Nanobody mutations against the glycine cleavage system H protein

Target, a bacterial glycine cleavage system H protein: MSQTRFTEDHEWIKTEGDGPATVGITPYAAEQLGDVVFVELPEVGKSFKKGDEIAVVESVKAASEIYAPVSGKVVEVNGALEDAPGKVNEDAHGAGWFFKLEVADASELDALMDEAAYQKHVD

Starting nanobody, numbered sequentially along the chain: EVQLVESGGGLVQPGGSLRLSCAASGYTSSIHFMGWYRQAPGKGREFVAAILRGGGTVYADSVKGRFTISRDNSKNTVYLQMNSLRAEDTAVYYCAAAIRRFGGPDYWGQGTQVTVSS

Modelled complex:
């Protein structure tokens, strides 16, 4: 079963059963950034604590850190973003994903917003 | 509540160097990035470089390898070292700071002119 959770900082994390969780930024964040031109992805195999700086996104008008939504180890990064960073704008929840985490503490997911709460947060 | 003061602009020959400074004062603890934008005559303001709260640096493609952004936290000051300057680098350079994530700068300096001409 899949479940998507959100941070107040506009990261999303999607879990599908027992496999690694997929992380990206929301369409709202991508719209606020404007055209994304570069993404700095984390090193595969490196572990992060919730709230650690884990990636950087750069657009034509701004740049920002991406924070780890939960503690975990990076098991995969979306290499397609090196050549096609605009996928972040075009398909933020799909082809625009950033990295996958092996989640260290599943209870941290319970503290995140569901879609309804996140939608209220950005209204 | 945040004040940004630029300095270091001037006239320089092609191939030359300049170092810009931006001193921040006021309520600086909530700034998540500081950086530089520039505006050439008849053009919109464009991103040049930024340094993020965590120390990461970001550069526009047009300046990579020639410009270096750095920060002195003891002075709340950000620097832009501009090397190998070209005529197309001529612009007013603005220091900028953001307190909101993703939305671009919230505070701007008054600007400093950089002119690259023989």
């Amino acid at each position: 079963m899949s479940q998507t959770r959100f941070t107040e900082d506009h990261e999303w994390i999607k879990t599908e059963g027992d496999g690694p969780a997929t992380v990206g930024i929301t369409p709202y964040a991508a719209e606020q950034l404007g055209d994304v031109v570069f993404v700095e992805l984390p090193e595969v195999g490196k572990s992060f604590k919730k709230g650690d700086e884990i990636a950087v996104v750069e657009s034509v008008k701004a740049a920002s850190e991406i924070y780890a939504p939960v503690s975990g180890k990076v098991v995969e990064v979306n290499g397609a973003l090196e050549d096609a960073p605009g996928k972040v704008n075009e398909d933020a929840h799909g082809a625009g994903w950033f990295f996958k985490l092996e989640v260290a503490d599943a209870s941290e997911l319970d503290a995140l917003m569901d879609e309804a709460a996140y939608q209220k947060h950005v209204d | 509540e945040v004040q940004l003061v630029e300095s270091g602009g001037g006239l320089v020959q092609p191939g030359g160097s300049l170092r810009l400074s931006c001193a921040a004062s006021g309520y600086t603890s909530s700034i998540h990035f500081m950086g530089w934008y520039r505006q050439a005559p008849g053009k919109g303001r464009e991103f040049v470089a930024a340094i993020l709260r965590g120390g990461g640096t970001v550069y526009a493609d047009s300046v990579k390898g020639r410009f270096t952004i750095s920060r002195d936290n003891s002075k709340n000051t950000v620097y832009l070292q501009m090397n190998s300057l070209r005529a197309e680098d001529t612009a007013v350079y603005y220091c900028a700071a953001a307190i909101r994530r993703f939305g671009g700068p919230d505070y701007w300096g008054q600007g400093t002119q950089v002119t690259v001409s023989s």

All structures and effects here are computed, not measured, and come from comparing predicted interfaces.

Step 1 makes F102L and G103L in CDR3. Phe102 lies against target His10, Ala29, Leu33, Val57, Ser64 and Ile66, while Gly103 only grazes target Gln32. The pair is predicted to strengthen binding greatly and becomes the baseline. Leu102 trades Val57 for Ile25, and its backbone hydrogen bond moves from Leu33 to Ser64, which loses its bond to binder Arg101. Leu103 covers target His10, Tyr28 and Gln32. The leucines probably fill this largely hydrophobic patch better, though their contributions cannot be separated.

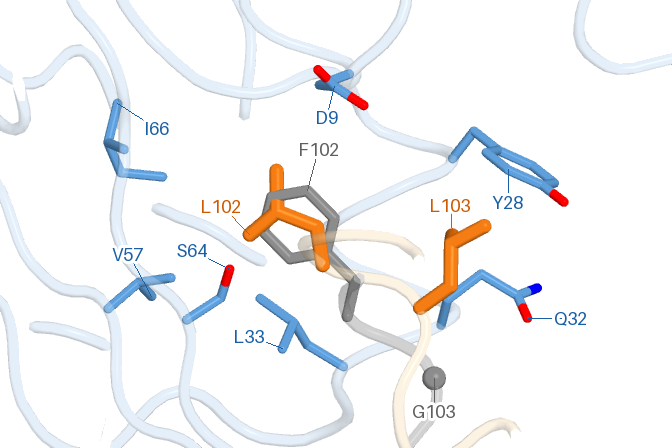
F102L and G103L near target Tyr28, Gln32, Leu33 and Ser64, with old side chains gray, new ones orange and target residues blue. Dashes in these pictures mark polar contacts in a single prediction; the discussion ignores those that don't recur across predictions.

Step 2 tries F33H in CDR1, where the phenyl ring rests on target Ala62 and Ala63. It ranks far worse. His33 hydrogen-bonds to target Glu65 and the Ala63 backbone, and binder Phe47 gains contacts. However, binder Tyr37 loses its bond to the target Lys61 backbone, and binder Leu52 leaves Ala63 and Ser64. The polar ring seems to rearrange the interface at a net cost.

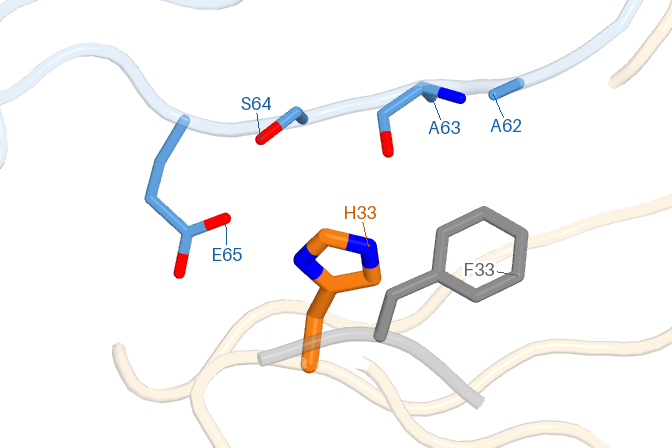
F33H beside target Ala62, Ala63, Ser64 and Glu65.

Step 3 combines L52S and Y59V in CDR2. Leu52 spans target Val56 and Ala63 through Glu65, and Tyr59 brushes target Glu58. The variant is a much poorer predicted binder, with no reliable docked structure. Losing leucine's nonpolar cover is a plausible cause, but Y59V may contribute.

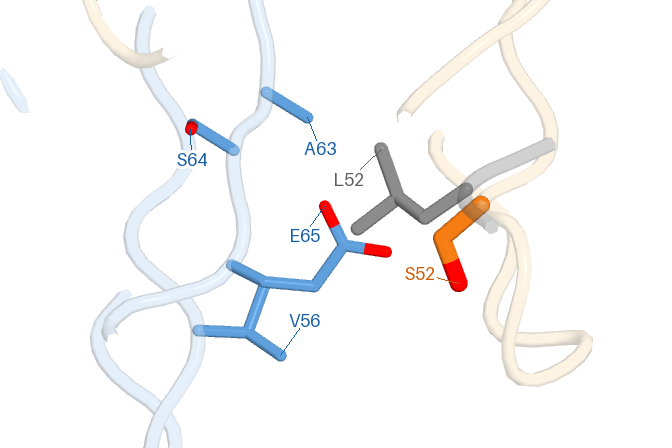
L52S with target Val56, Ala63, Ser64 and Glu65.

Step 4 pairs L52I with L102F, changing the same CDR2 leucine and the CDR3 leucine that contacts target Ile25, Leu33 and Ile66. This is predicted to bind far worse, and its placement on the target is uncertain. Both replacements are hydrophobic, so shape may be the issue.

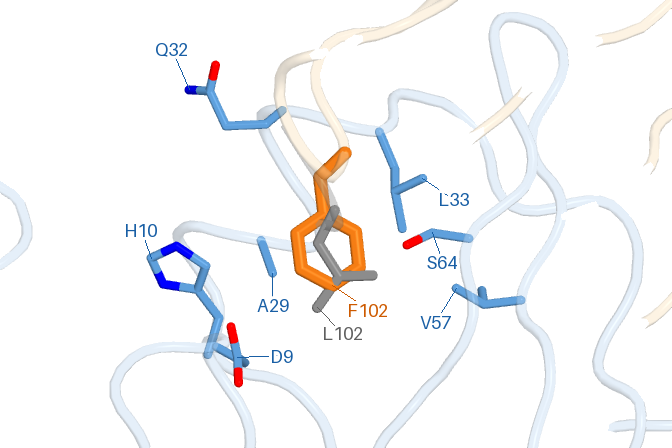
L102F near target His10, Ala29, Leu33 and Val57.

Step 5 introduces I99L and L103G in CDR3. Ile99 has no persistent target contact, whereas Leu103 meets target His10, Tyr28 and Gln32. The mutations are predicted to weaken binding sharply, leaving no dependable pose. Glycine removes a packing side chain and adds flexibility, a likely cost, although I99L could also disturb the loop.

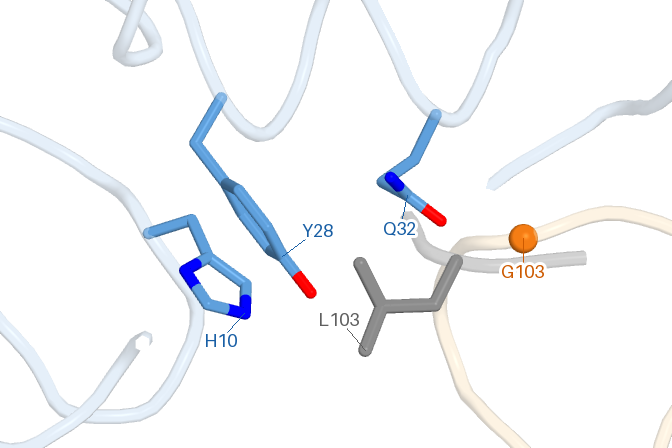
L103G with target His10, Tyr28 and Gln32.

Step 6 makes G54S and L102F. In CDR2, Gly54 hydrogen-bonds through its backbone to target Glu65, while Leu102 occupies the hydrophobic patch. The design ranks far worse and cannot be docked with confidence, so no contacts show which mutation is responsible.

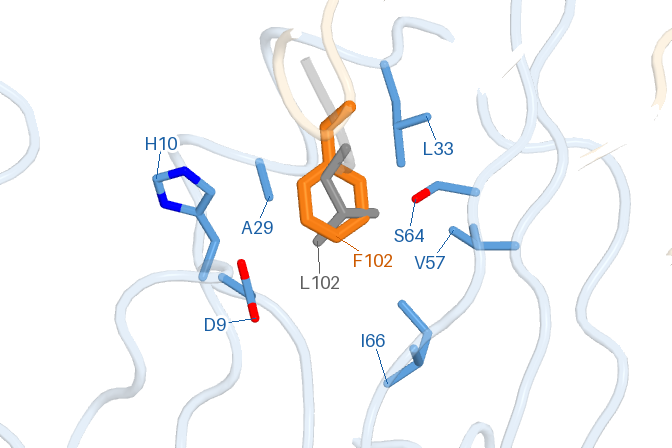
L102F among target His10, Leu33, Ser64 and Ile66.

Step 7 brings together F33M, R53K and G55V. Phe33 covers target Ala62 and Ala63. In CDR2, Arg53 lightly touches target Glu53, Glu65 and Tyr67, and Gly55 skims Glu65. The result is a far poorer predicted binder whose position is unresolved. Valine may strain the glycine-rich turn, or methionine may replace the flat ring badly.

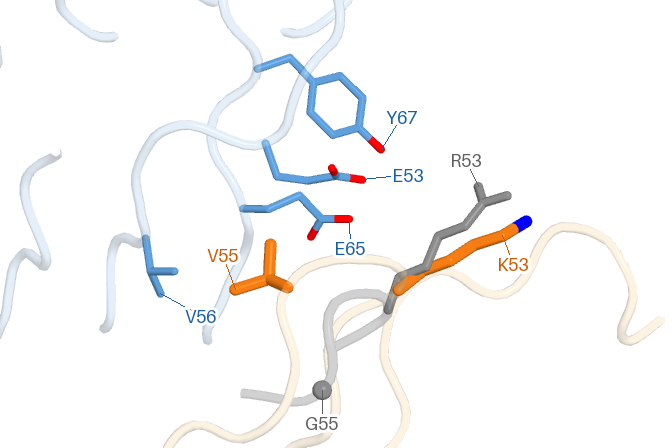
R53K and G55V near target Glu53, Val56, Glu65 and Tyr67.

Step 8 tests F33L, V58A and R101H. Phe33 sits on the target's two alanines, and Val58 of CDR2 on target Glu58 and Ala63. Arg101 of CDR3 forms salt bridges with target Asp9 and Glu11. The variant is predicted to bind worse. Leu33 hardly reaches Ala63, and Ala58 keeps only Glu58. His101 hydrogen-bonds to target Ser64 but makes no salt bridges, and binder Leu102 loses its own bond to Ser64. Thinner packing and lost charge pairing probably both matter.

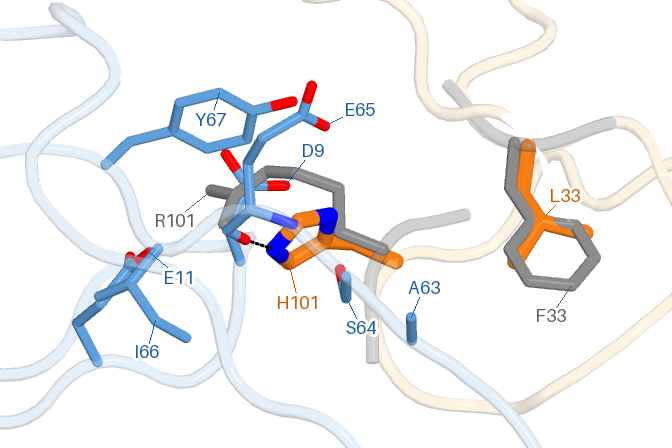
R101H and F33L with target Asp9, Glu11, Ala63 and Tyr67.

Step 9 makes G56H at a CDR2 position with no lasting target contact. It ranks far better and joins the baseline. His56 lies against target Val56 and Glu58 and hydrogen-bonds to the latter. An imidazole offers both a flat face and a hydrogen-bond donor, which likely suits this previously unused spot.

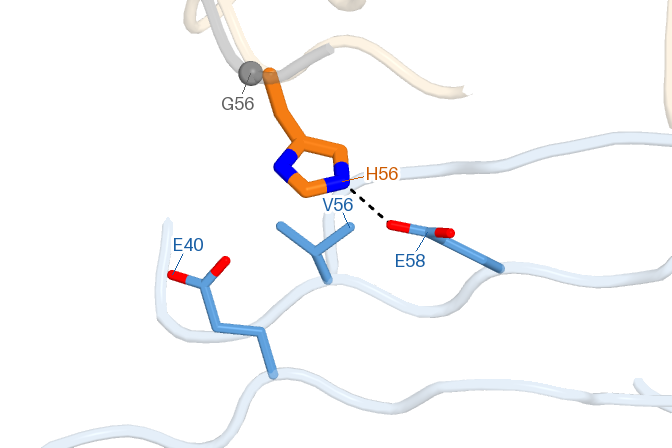
G56H near target Glu40, Val56 and Glu58.

Step 10 tries V58L, lengthening the side chain that touches target Glu58 and Ala63. This is predicted to weaken binding substantially. Leu58 has the same partners, so the contacts do not explain the drop. The site may favor a shorter side chain.

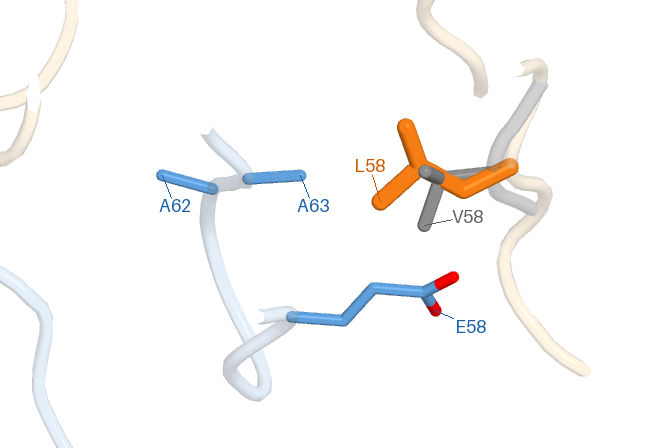
V58L beside target Glu58, Ala62 and Ala63.

Step 11 combines H56R, V58N and L102F. His56 and Val58 both touch target Glu58, and Leu102 nestles among target Ile25, Leu33 and Ile66. The design ranks far worse, with no trustworthy pose. Although arginine and asparagine could in principle bond to the glutamate, these changes together evidently do not preserve the fit.

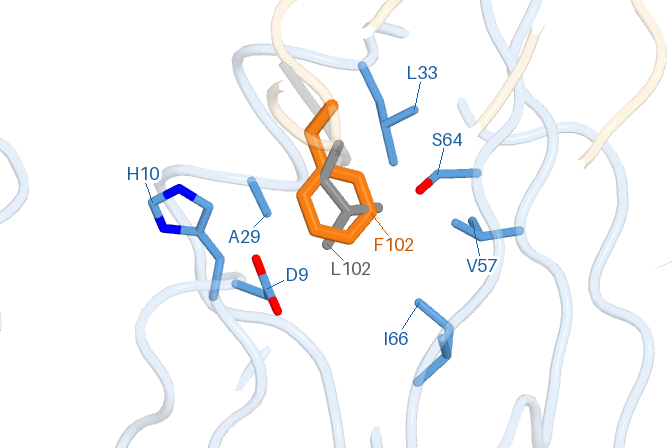
L102F with target Ala29, Leu33, Val57 and Ile66.

Step 12 makes R101M and L102F. Arg101 pairs with target Asp9 and Glu11 and bonds to the Glu65 backbone, next to Leu102 in its hydrophobic patch. The variant is predicted to bind much worse. Met101 still lies along target Asp9 and Tyr67 but makes none of those polar interactions. Phe102 adds target His10 and Val57, binder Leu103 loses His10, and binder Gly54 gains a backbone bond to target Glu53. Since position 102 stays well packed, the missing arginine is the likelier cause.

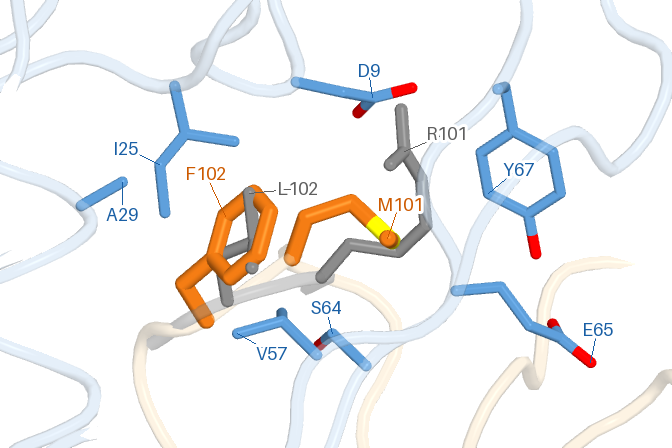
L102F and R101M near target Asp9, Ile25, Glu65 and Tyr67.

Step 13 tests L102P alone. The leucine contacts target Ile25, Ala29, Leu33, Ser64 and Ile66, and its backbone bonds to Ser64. Proline gives a much poorer predicted binder. It touches His10, Ala29 and Leu33 but loses the other partners, while binder Leu103 comes off His10. Its short reach and constrained backbone, which has no amide hydrogen, probably explain the lost packing and bond.

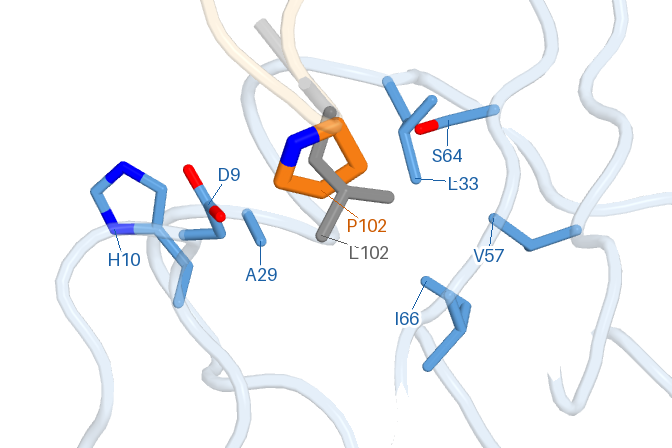
L102P among target His10, Ala29, Leu33, Ser64 and Ile66.

Step 14 pairs F33I with L102P. Phe33 here rests on target Ala62, and Leu102 makes the contacts just described. This ranks far worse and yields no settled pose. Proline was already costly alone, so isoleucine's effect is unclear.

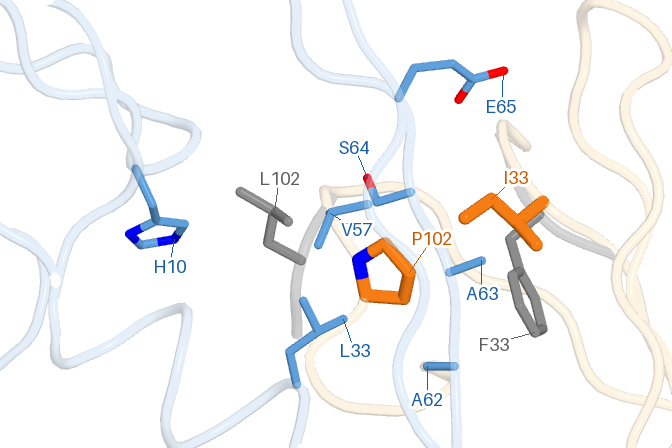
L102P and F33I, with the variant laid onto the earlier design's pose, near target His10, Leu33, Ala62 and Ala63.

Step 15 makes L52I, G54S and L103F. Leu52 runs along target Ala63 through Glu65, Gly54 bonds to Glu65, and Leu103 covers target His10, Tyr28 and Gln32. The mutations are predicted to weaken binding greatly. Yet all these contacts survive, with Ile52 adding target Val56 and Ser54 also packing against Glu65. The contacts offer no explanation, though loop strain is possible.

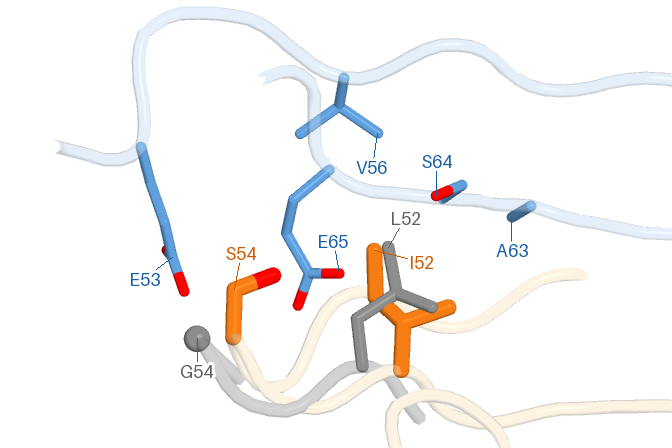
L52I and G54S with target Glu53, Val56, Ala63 and Glu65.

Step 16 tries G54N and V58R, replacing the glycine bonded to target Glu65 and the valine against target Glu58 and Ala63. The pair is predicted to bind far worse. Asn54 hydrogen-bonds to target Glu53 but loses the backbone bond to Glu65. Arg58 gives up Ala63 while forming a salt bridge with Glu58 and a bond to the target Ser59 backbone. Such polar links may not repay the cost of shedding water and fitting larger side chains.

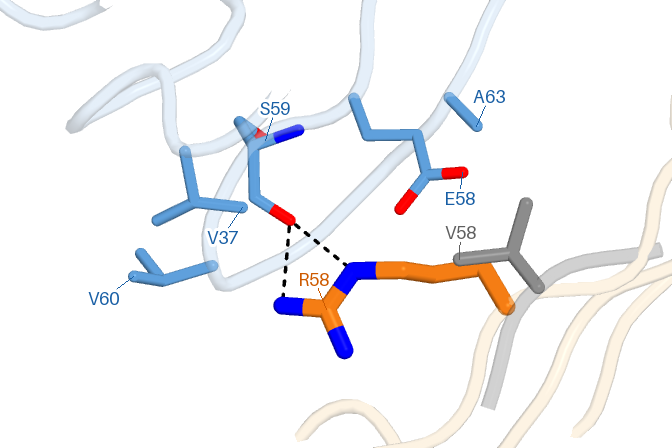
V58R near target Glu58, Ser59, Val60 and Ala63.

Step 17 introduces L52F, R53F and L103Y. Leu52 lies on target Ala63 through Glu65, the Arg53 backbone bonds to Glu65, and Leu103 meets target His10, Tyr28 and Gln32. The design ranks far worse, without a credible docked arrangement. The aromatic rings may crowd the interface, but none can be singled out.

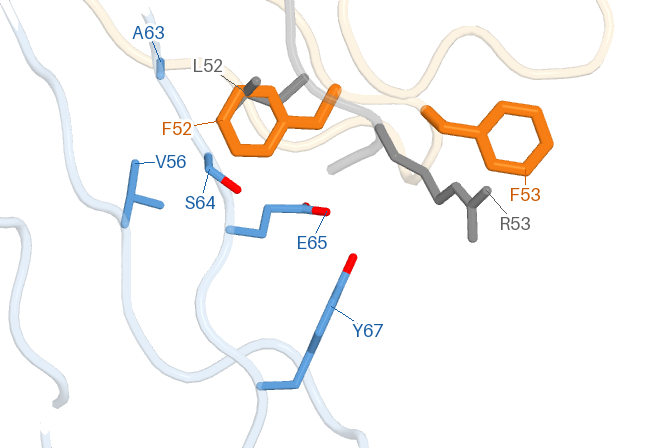
L52F and R53F with target Val56, Ala63, Glu65 and Tyr67.

Step 18 combines M34V, V58T and G104F. Met34 in CDR1 makes no consistent target contact, Val58 touches target Glu58 and Ala63, and Gly104 in CDR3 just reaches target Ala62. The variant is a better predicted binder and becomes the baseline. Thr58 keeps valine's branched shape and adds a hydrogen bond to Glu58, though it leaves Ala63. Phe104 leans on target Lys61, and Val34 stays out of contact. Binder Arg101 gains packing on target Glu65, while Leu102 loses target Ile66. Thr58 and Phe104 plausibly supply the gain, but neither is tested alone.

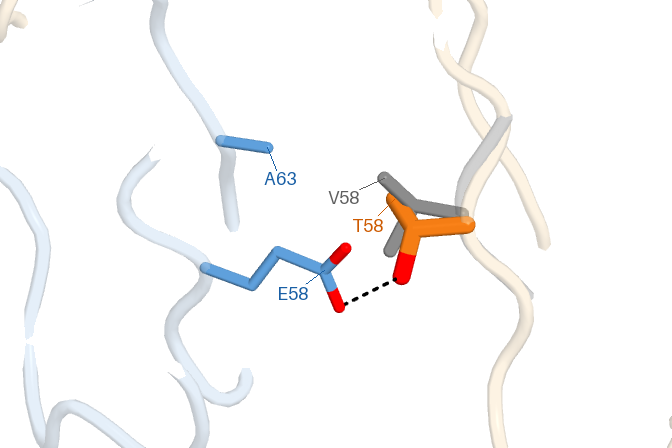
V58T beside target Glu58 and Ala63.

The best design carries M34V, G56H, V58T, F102L, G103L and G104F. It ranks far better than the start, and its interface is predicted with confidence.

Final sequence: EVQLVESGGGLVQPGGSLRLSCAASGYTSSIHFVGWYRQAPGKGREFVAAILRGGHTTYADSVKGRFTISRDNSKNTVYLQMNSLRAEDTAVYYCAAAIRRLLFPDYWGQGTQVTVSS

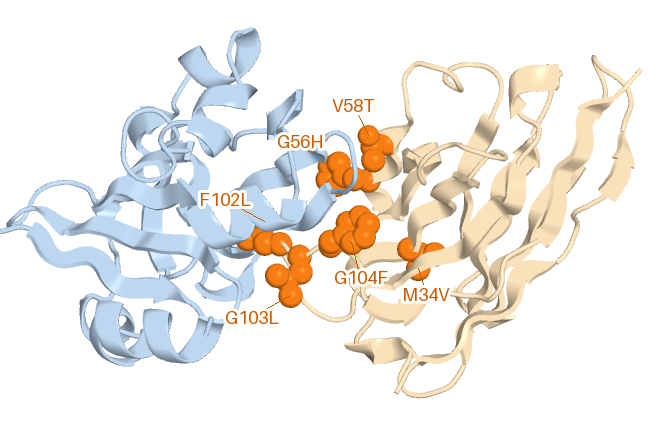
The whole final complex, with the target pale blue, the binder pale orange and side chains that differ from the start as orange spheres.

For this target, the predictions favor a CDR3 with arginine at 101, pairing with target Asp9 and Glu11, followed by leucines at 102 and 103. In the final model, Leu102 packs against target His10, Glu11, Ile25 and Ser64 and makes a backbone bond to Ser64, while Leu103 rests on Gln32. Along the target's stretch from Lys61 to Glu65, they favor nonpolar cover from binder Phe33 and Leu52, with backbone bonds from Arg53 and Gly54 to Glu65. Binder Tyr37, Phe47 and Phe104 gather around target Lys61. Near target Val56 and Glu58, the preferred binder residues are histidine at 56 and a small branched threonine or valine at 58.

The predictions disfavor histidine at binder position 33, leucine at 58 and proline at 102, each costly alone. Removing Arg101, replacing Leu52, Gly54 or Leu103, and restoring Phe102 also accompany worse rankings, though only in combinations. New hydrogen bonds or salt bridges do not guarantee better predicted binding, especially where existing packing or backbone bonds are lost.